# Substitutions in a minibinder against a Kurthia Tubby domain protein

The target was the Tubby C-terminal domain-containing protein from Kurthia.

Target sequence: MQAYYYEIPAHLQHTEKEAIICDEQQVGTIQRVYSNGLKKVIDRMFDQKYFVQIDTKIEGFAPVTCKKIQRKGKIYYDAIEEGQPLYRIAYIGWKELIPDLMISNKKEQMTLEMNREDWSPFLYDEKTIARWRADYIEEKDTFRITFEMLEDSPFQNPALFLAIAQAALFIGA

Starting binder sequence: HEETEEEYRARMSAFLSEQYKDVLRANAANGGSDDDYKKLYDFFKKNYGEYLDLDKLIDEVFN

Folding the sequences together gives this model.
Amino acid sequence: MQAYYYEIPAHLQHTEKEAIICDEQQVGTIQRVYSNGLKKVIDRMFDQKYFVQIDTKIEGFAPVTCKKIQRKGKIYYDAIEEGQPLYRIAYIGWKELIPDLMISNKKEQMTLEMNREDWSPFLYDEKTIARWRADYIEEKDTFRITFEMLEDSPFQNPALFLAIAQAALFIGA
Amino acid sequence: HEETEEEYRARMSAFLSEQYKDVLRANAANGGSDDDYKKLYDFFKKNYGEYLDLDKLIDEVFN
């Protein structure tokens, strides 16, 4: 088992890089990015999260970008990991205003079960292979994200899990 | 080779048209109000109106 964590301010338009820590050492970064400055201005003007893109890089693994897509009134996400087919992240259903997510590419699929106040598991072949949680720290107005790699699976890149988890946090905010 | 004024205006028009359409799609997907559409229209018209046919772009997204 490997455990990773980071802290990120809770405000919607935060775009600074945040350090990802494993074994008390920085092993990577996670960052919300805008593809251009106009999109950032629009989100700020309307106090919205129309545009979500999460860039995650962890040492020894390919960087991953997870991007919110809005087409024909539907919301889904694409994730790009070098050397892998495109991942599509789609809503499976809604439980208490939080959707569960299907993460798939041409080779493999997994699901993310979203929980507000507990661990949210990633499931492959009905096994929990990884899990994450967000804890709000009121004194700092920040979220502490904790992530654990649990079981072996075709999904080996912690940057993929963290990019998806961070993007999903904007859904459940 | 240096970009001509015509090439610049074509590039700006294409870029800004895609941004406006992306914002319209985002507003629709997030259940945005008619007031939000008006504010978006006014913002793009004021700042980028010389590059855009806003009514045509609205038709492209919704029709």

All structures and binding outcomes described here were predicted by computation, and none was measured.

1. The first mutant changed tyrosine 48 to lysine in helix 2 of the binder, where the tyrosine had packed against target Leu38. The predicted effect on binding, judged against the parent sequence, was a reduction. The mutant could not be placed reliably on the target and was not kept. A flexible, charged lysine was probably a poorer partner for leucine than the aromatic ring.

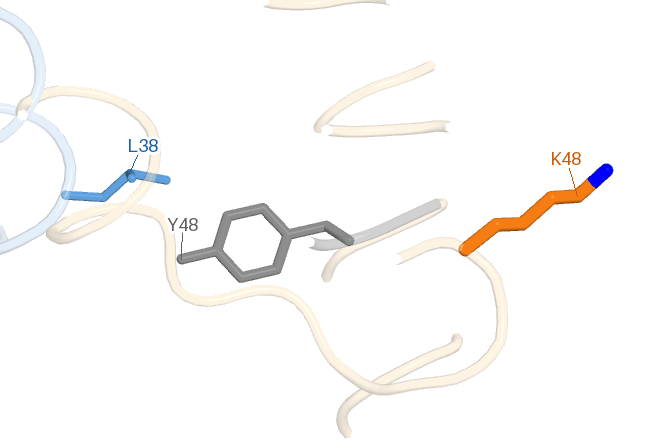
Tyrosine 48 (gray) to lysine (orange) beside target Leu38 (blue), with the mutant laid onto the parent's pose. In every panel, a dashed line is a polar contact in that particular model; a bond that most other predictions lack is treated as absent in the text.

2. In binder helix 1, the substitution of phenylalanine 15 to glutamine replaced a ring that had rested on target Asn36. The modelled interaction lost strength against the parent sequence, which was retained. No dependable binding arrangement emerged. Although glutamine can hydrogen bond with asparagine, a broad, flat packing surface appeared more useful here.

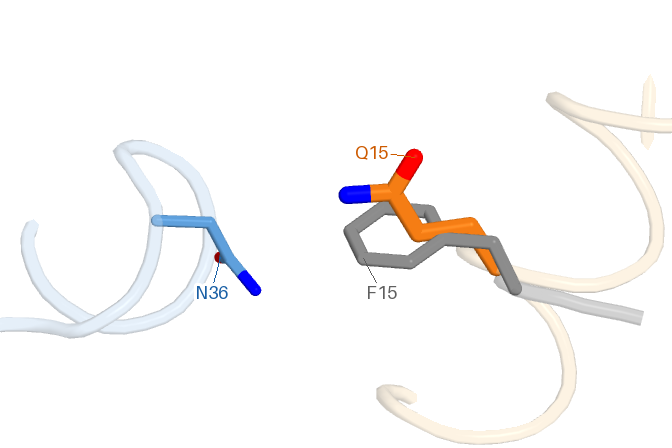
Phenylalanine 15 to glutamine, shown with target Asn36.

3. Binder Phe44, in helix 2, touched target Leu38 and Ile42. Predicted affinity following the change of phenylalanine 44 to leucine turned out much lower than that of the parent sequence. The binder's position became uncertain, and the substitution was dropped. Leucine is also hydrophobic, so the size and shape of the ring probably mattered for covering this part of the target helix.

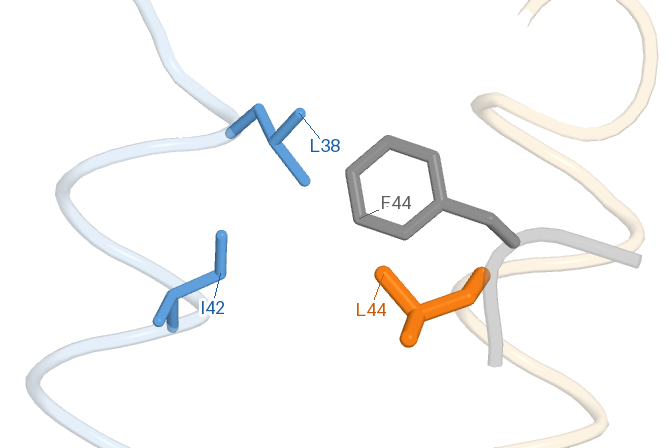
Phenylalanine 44 to leucine, shown with target Leu38 and Ile42.

4. This mutant changed binder phenylalanine 15 to methionine, again removing the ring that lay against target Asn36. Relative to the parent sequence, the computed effect was a reduction in binding. The model gave no trustworthy contacts, and Phe15 stayed. Neither polar glutamine nor nonpolar methionine had matched it, which suggested a preference for a rigid aromatic side chain.

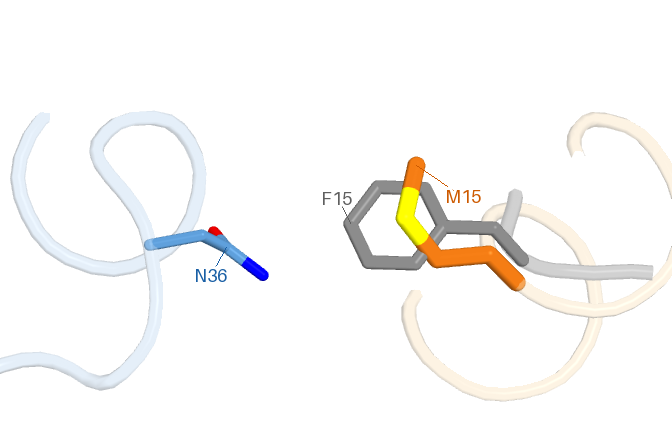
Phenylalanine 15 to methionine, beside target Asn36.

5. Gln19 in binder helix 1 formed a hydrogen bond to target Asn36 and packed against target Leu38. With glutamine 19 changed to serine, the predicted interaction was weaker than that of the parent sequence. The mutant lacked a well-defined placement and was set aside. Serine can also form hydrogen bonds, but it was probably too short to reach both partners.

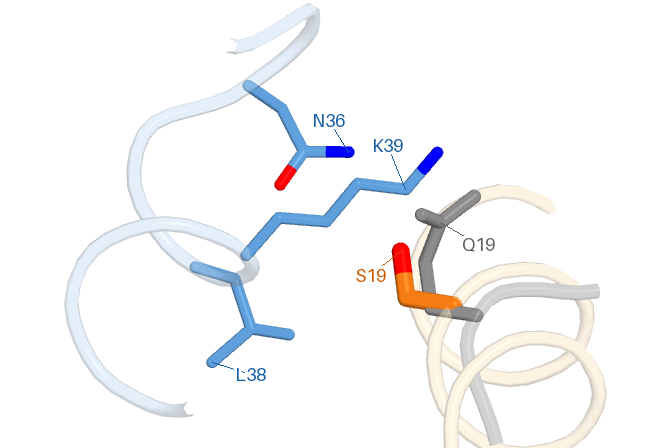
Glutamine 19 to serine, with target Asn36, Leu38 and Lys39.

6. The substitution of alanine 26 to glutamate altered a position in binder helix 1 whose methyl group sat against target Tyr50. Computed affinity fell far below that of the parent sequence, which was kept. No reliable complex was obtained. A longer, charged side chain may have been hard to fit against the tyrosine ring and costly to remove from water.

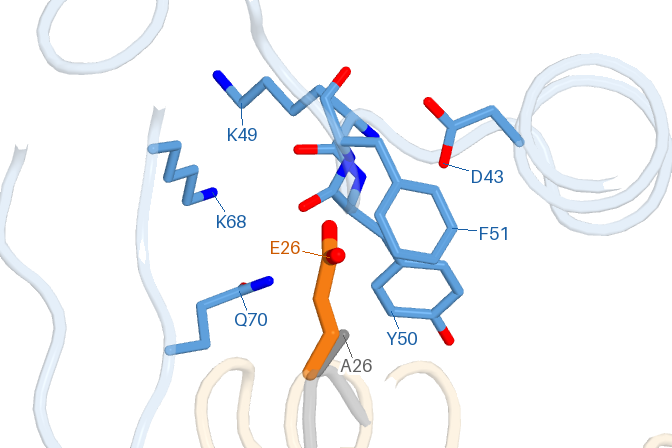
Alanine 26 to glutamate, laid onto the parent's pose, with target residues including Tyr50, Phe51 and Gln70.

7. Asp22 in binder helix 1 made a salt bridge with target Lys39. The expected effect of changing aspartate 22 to tyrosine was a reduction in binding compared with the parent sequence. The new contacts could not be assigned with confidence, and aspartate was retained. The simplest explanation was that neutral tyrosine could not replace the charge pair.

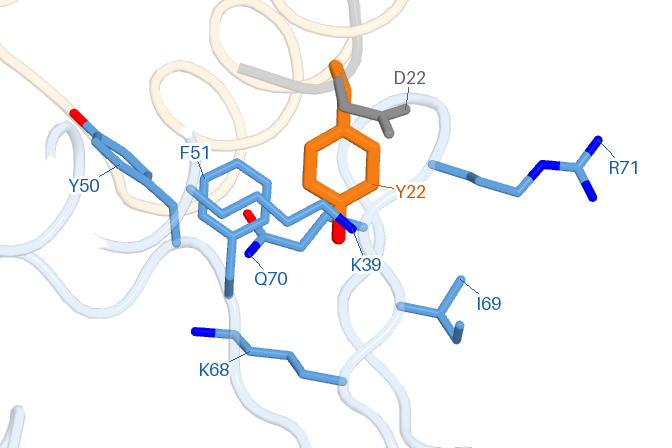
Aspartate 22 to tyrosine, with target residues including Lys39, Tyr50 and Phe51.

8. Changing binder alanine 26 to serine added a hydroxyl to the side chain that touched target Tyr50. The modelled interaction lost much of its strength against the parent sequence. The mutant had no convincing pose and was discarded. So large a response to one extra heavy atom suggested that the site tolerated little added polarity or volume.

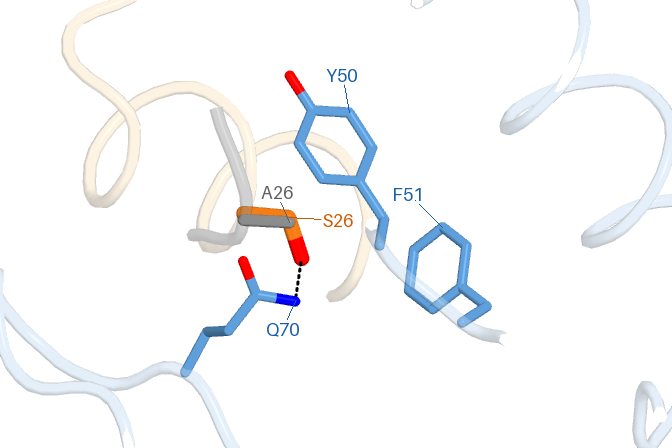
Alanine 26 to serine, with target Tyr50, Phe51 and Gln70.

9. Arg25 in binder helix 1 only grazed target Gln70 and Arg71. Predicted affinity following the substitution of arginine 25 to glutamate turned out much higher, and this mutant became the parent sequence. Glu25 packed against target Arg71 and hydrogen bonded to the backbone of target Lys72. Elsewhere, binder Ala26 gained contact with target Phe51, while binder Asn27 stopped packing against target Tyr50. Reversing the charge probably replaced repulsion from this basic stretch of the target with attraction.

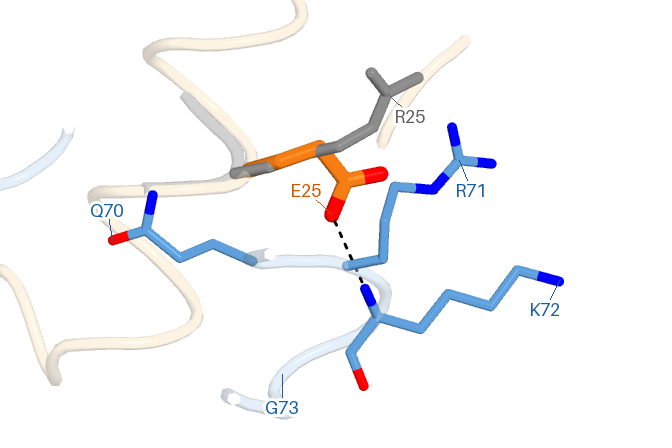
Arginine 25 to glutamate, with target Gln70, Arg71, Lys72 and Gly73.

10. In the new parent sequence, binder Asp22 both packed against target Lys39 and formed a salt bridge with it. The computed effect of changing aspartate 22 to tryptophan was a large reduction in binding. The complex was poorly defined, and the substitution was not kept. As with tyrosine, the likely cause was loss of the negative charge, perhaps compounded by the bulk of the ring.

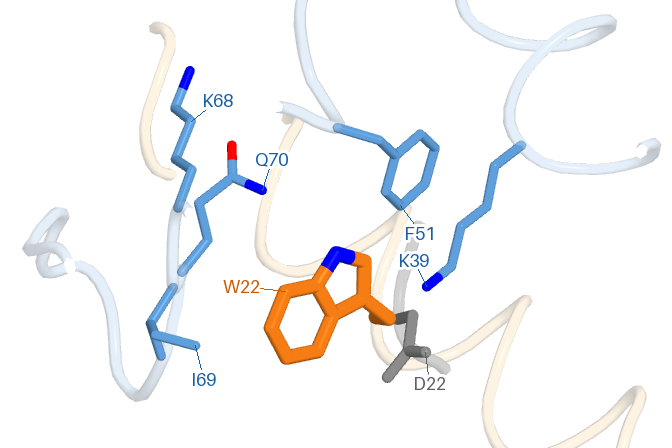
Aspartate 22 to tryptophan, with target residues including Lys39, Phe51 and Lys68.

11. The change of binder glutamate 25 to glycine removed the side chain that engaged target Arg71 and the Lys72 backbone. The predicted interaction was far weaker than that of the parent sequence, so Glu25 remained. Gly25 made only marginal contact with target Gln70, Arg71 and Lys72, although binder Phe43 gained packing against target Val41. This suggested that glutamate contributed through its own contacts, beyond simply displacing arginine. Glycine may also have destabilized the helix.

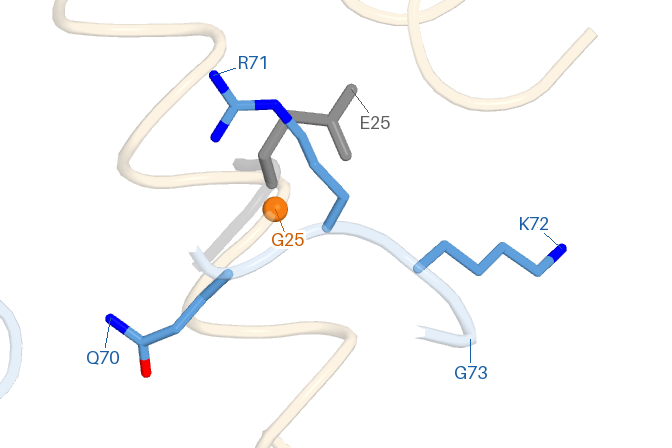
Glutamate 25 to glycine, beside target Gln70, Arg71, Lys72 and Gly73.

12. Leu40 in binder helix 2 lay against target Phe46. Modelled affinity after the substitution of leucine 40 to alanine was higher, and Ala40 joined Glu25 in the parent sequence. The alanine scarcely reached target Phe46. Binder Asp22 gained contact with target Phe51, and binder Phe44 lost its packing against target Leu38. These contacts did not clearly explain the gain, although a smaller side chain may have eased crowding around target Phe46.

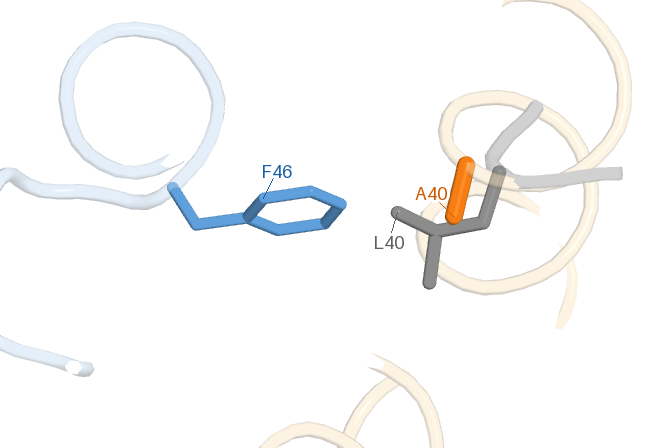
Leucine 40 to alanine, shown with target Phe46.

13. This mutant changed glycine 32 to alanine in the loop between the binder's helices, at a position with no consistent target contact. Judged against the parent sequence, the predicted effect was a large reduction in binding. No reliable pose was found, and glycine was kept. Direct contacts offered no explanation. Glycine allows backbone angles that are unfavorable for alanine, and the loop may have needed them to align the two helices.

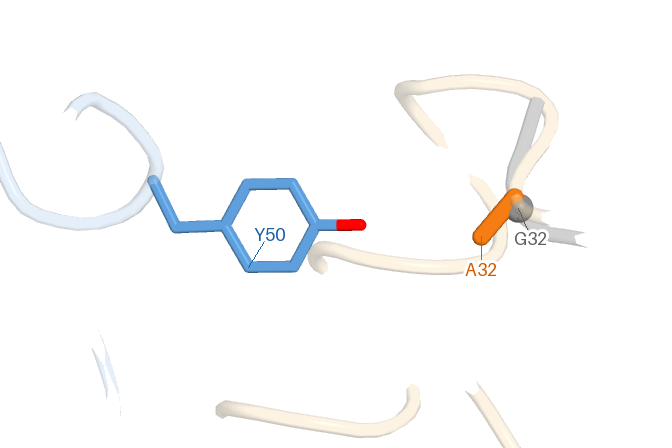
Glycine 32 to alanine, laid onto the parent's pose, with target Tyr50.

14. The binder's own Lys39, in helix 2, hydrogen bonded to the backbone of target Met45 and packed against target Met45 and Phe46. On changing lysine 39 to tryptophan, the computed interaction weakened greatly against the parent sequence. The mutant could not be positioned with confidence and was dropped. Lysine offers a slender hydrocarbon stem with a hydrogen bond donor at its tip, a geometry that a rigid indole probably could not reproduce.

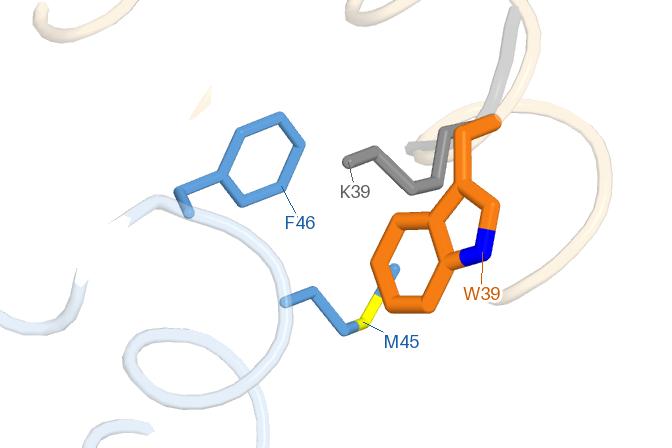
Binder lysine 39 to tryptophan, laid onto the parent's pose, with target Met45 and Phe46.

15. The substitution of binder alanine 26 to glutamine put a long, neutral side chain in place of the methyl group resting on target Tyr50. Expected affinity turned out much lower than that of the parent sequence, which was retained. The binding arrangement was uncertain. Since glutamine, like glutamate, fared very poorly, negative charge alone seemed unlikely to account for the sensitivity of this position.

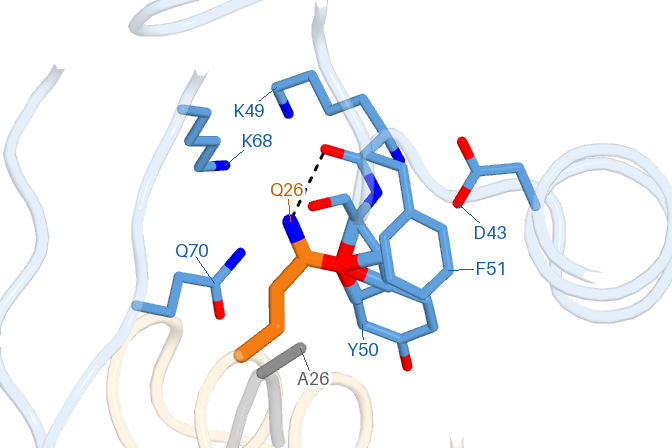
Alanine 26 to glutamine, with target residues including Tyr50, Phe51 and Gln70.

16. At this stage, Asn27 in binder helix 1 both hydrogen bonded to target Tyr50 and packed against it. The predicted effect of changing asparagine 27 to phenylalanine was an improvement in binding, and Phe27 was carried into the parent sequence. The hydrogen bond was lost, but the ring contacted both target Phe46 and Tyr50, and binder Phe43 gained packing against target Ile42. Bridging two aromatic residues was probably worth more than a hydrogen bond for which water could compete.

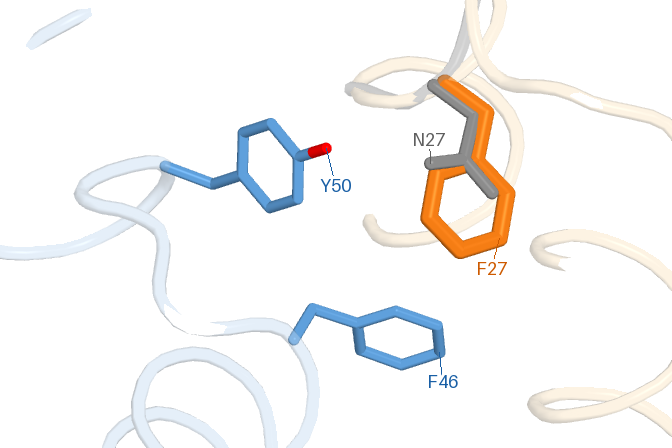
Asparagine 27 to phenylalanine, with target Phe46 and Tyr50.

17. Binder Ala26 now touched both target Tyr50 and Phe51. With alanine 26 changed to tyrosine, the modelled interaction lost a great deal of strength against the parent sequence, and the mutant was set aside. Tyr26 packed against target Tyr50, Phe51 and Gln70 and hydrogen bonded to the backbones of target Tyr50 and Lys68. However, binder Ala29 lost contact with target Ile75, as did binder Asp36 with target Phe46. The large ring appeared to make its own contacts at the expense of the wider fit.

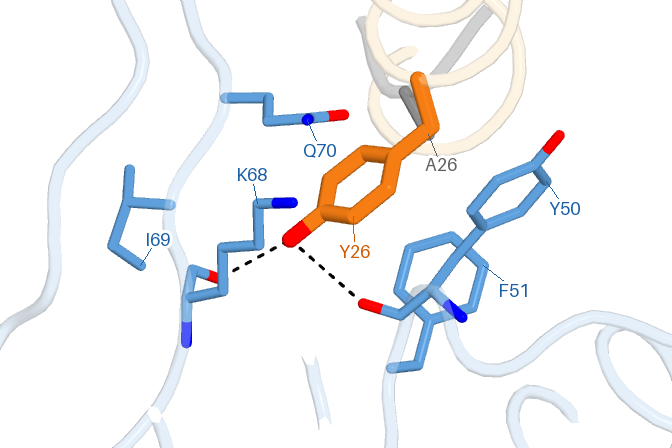
Alanine 26 to tyrosine, with target Tyr50, Phe51, Lys68, Ile69 and Gln70.

18. Ala29, near the end of binder helix 1, sat against target Gln70, Gly73 and Ile75. Computed affinity following the substitution of alanine 29 to leucine was lower than that of the parent sequence, so alanine stayed. Leu29 kept those partners and also reached target Lys74, but binder Glu25 no longer packed against target Arg71. The added bulk may have shifted this stretch of the target relative to the glutamate.

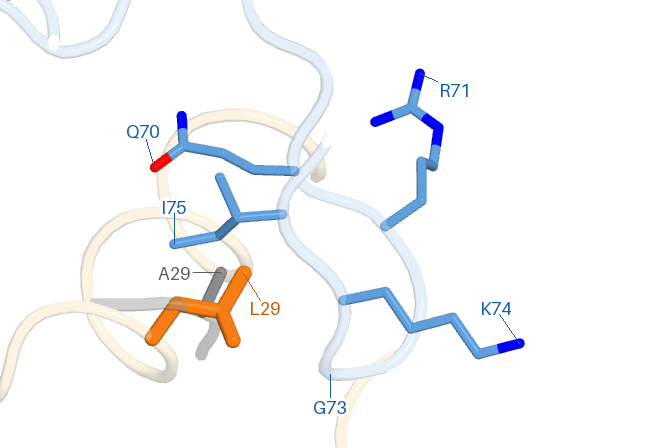
Alanine 29 to leucine, with target Gln70, Arg71, Gly73, Lys74 and Ile75.

19. This mutant changed binder alanine 26 to asparagine at its contact with target Tyr50 and Phe51. The predicted effect, judged against the parent sequence, was a large reduction in binding, and the substitution was not kept. Asn26 still touched both rings and added packing and a hydrogen bond with target Gln70. Meanwhile, binder Asp22 lost its packing against target Phe51, and binder Phe27 and Asn30 lost theirs against target Tyr50. All five replacements of Ala26 were larger and more polar, consistent with a tight site suited to a methyl group.

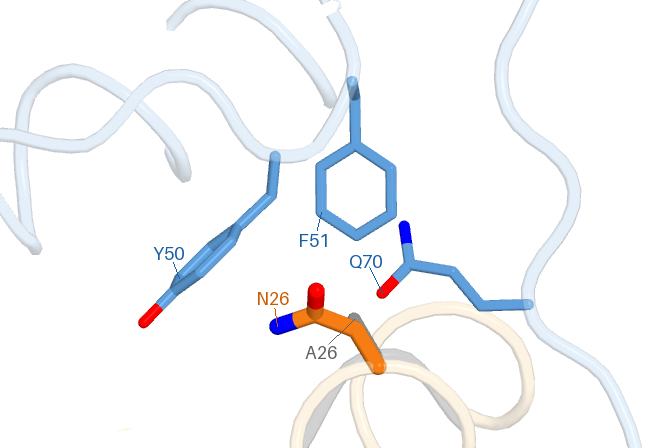
Alanine 26 to asparagine, with target Tyr50, Phe51 and Gln70.

The best design overall combined arginine 25 to glutamate, leucine 40 to alanine and asparagine 27 to phenylalanine. It was predicted to bind much better than the starting sequence, and its interface was modelled with confidence.

Final binder sequence: HEETEEEYRARMSAFLSEQYKDVLEAFAANGGSDDDYKKAYDFFKKNYGEYLDLDKLIDEVFN

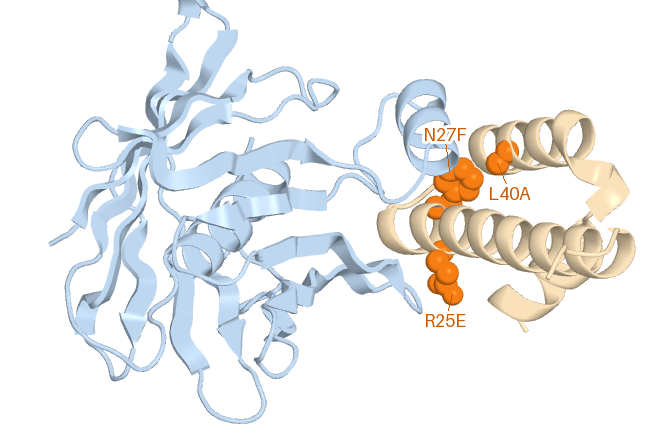
The final complex, with the target in pale blue, the binder in pale orange and the side chains that differ from the start as orange spheres.

The predictions favored aromatic side chains against the target's hydrophobic surface. Binder Phe44 and Tyr48 together covered target Leu38 and Ile42, while binder Phe27 spanned target Phe46 and Tyr50. A ring was also preferred at binder position 15, against target Asn36. Among polar contacts, the predictions favored acidic residues facing basic ones, with binder Asp22 at target Lys39 and binder Glu25 at target Arg71 and Lys72. They also favored long hydrogen bonding side chains, with binder Gln19 reaching target Asn36 and Lys39, and binder Lys39 reaching the backbone of target Met45. Binder Val23, Asn30, Asp36 and Phe43 also lay in the interface, but their preferences were not tested.

Elsewhere, the predictions favored small binder residues: alanine at positions 29 and 40, alanine especially at position 26, and glycine at loop position 32. They argued against replacing the interface rings with non-aromatic side chains, removing the acidic groups, shortening Gln19, or placing arginine at position 25 or tryptophan at position 39. They also argued against enlarging Ala26 or Ala29, where the contacts gained by a bigger side chain came with losses elsewhere in the interface.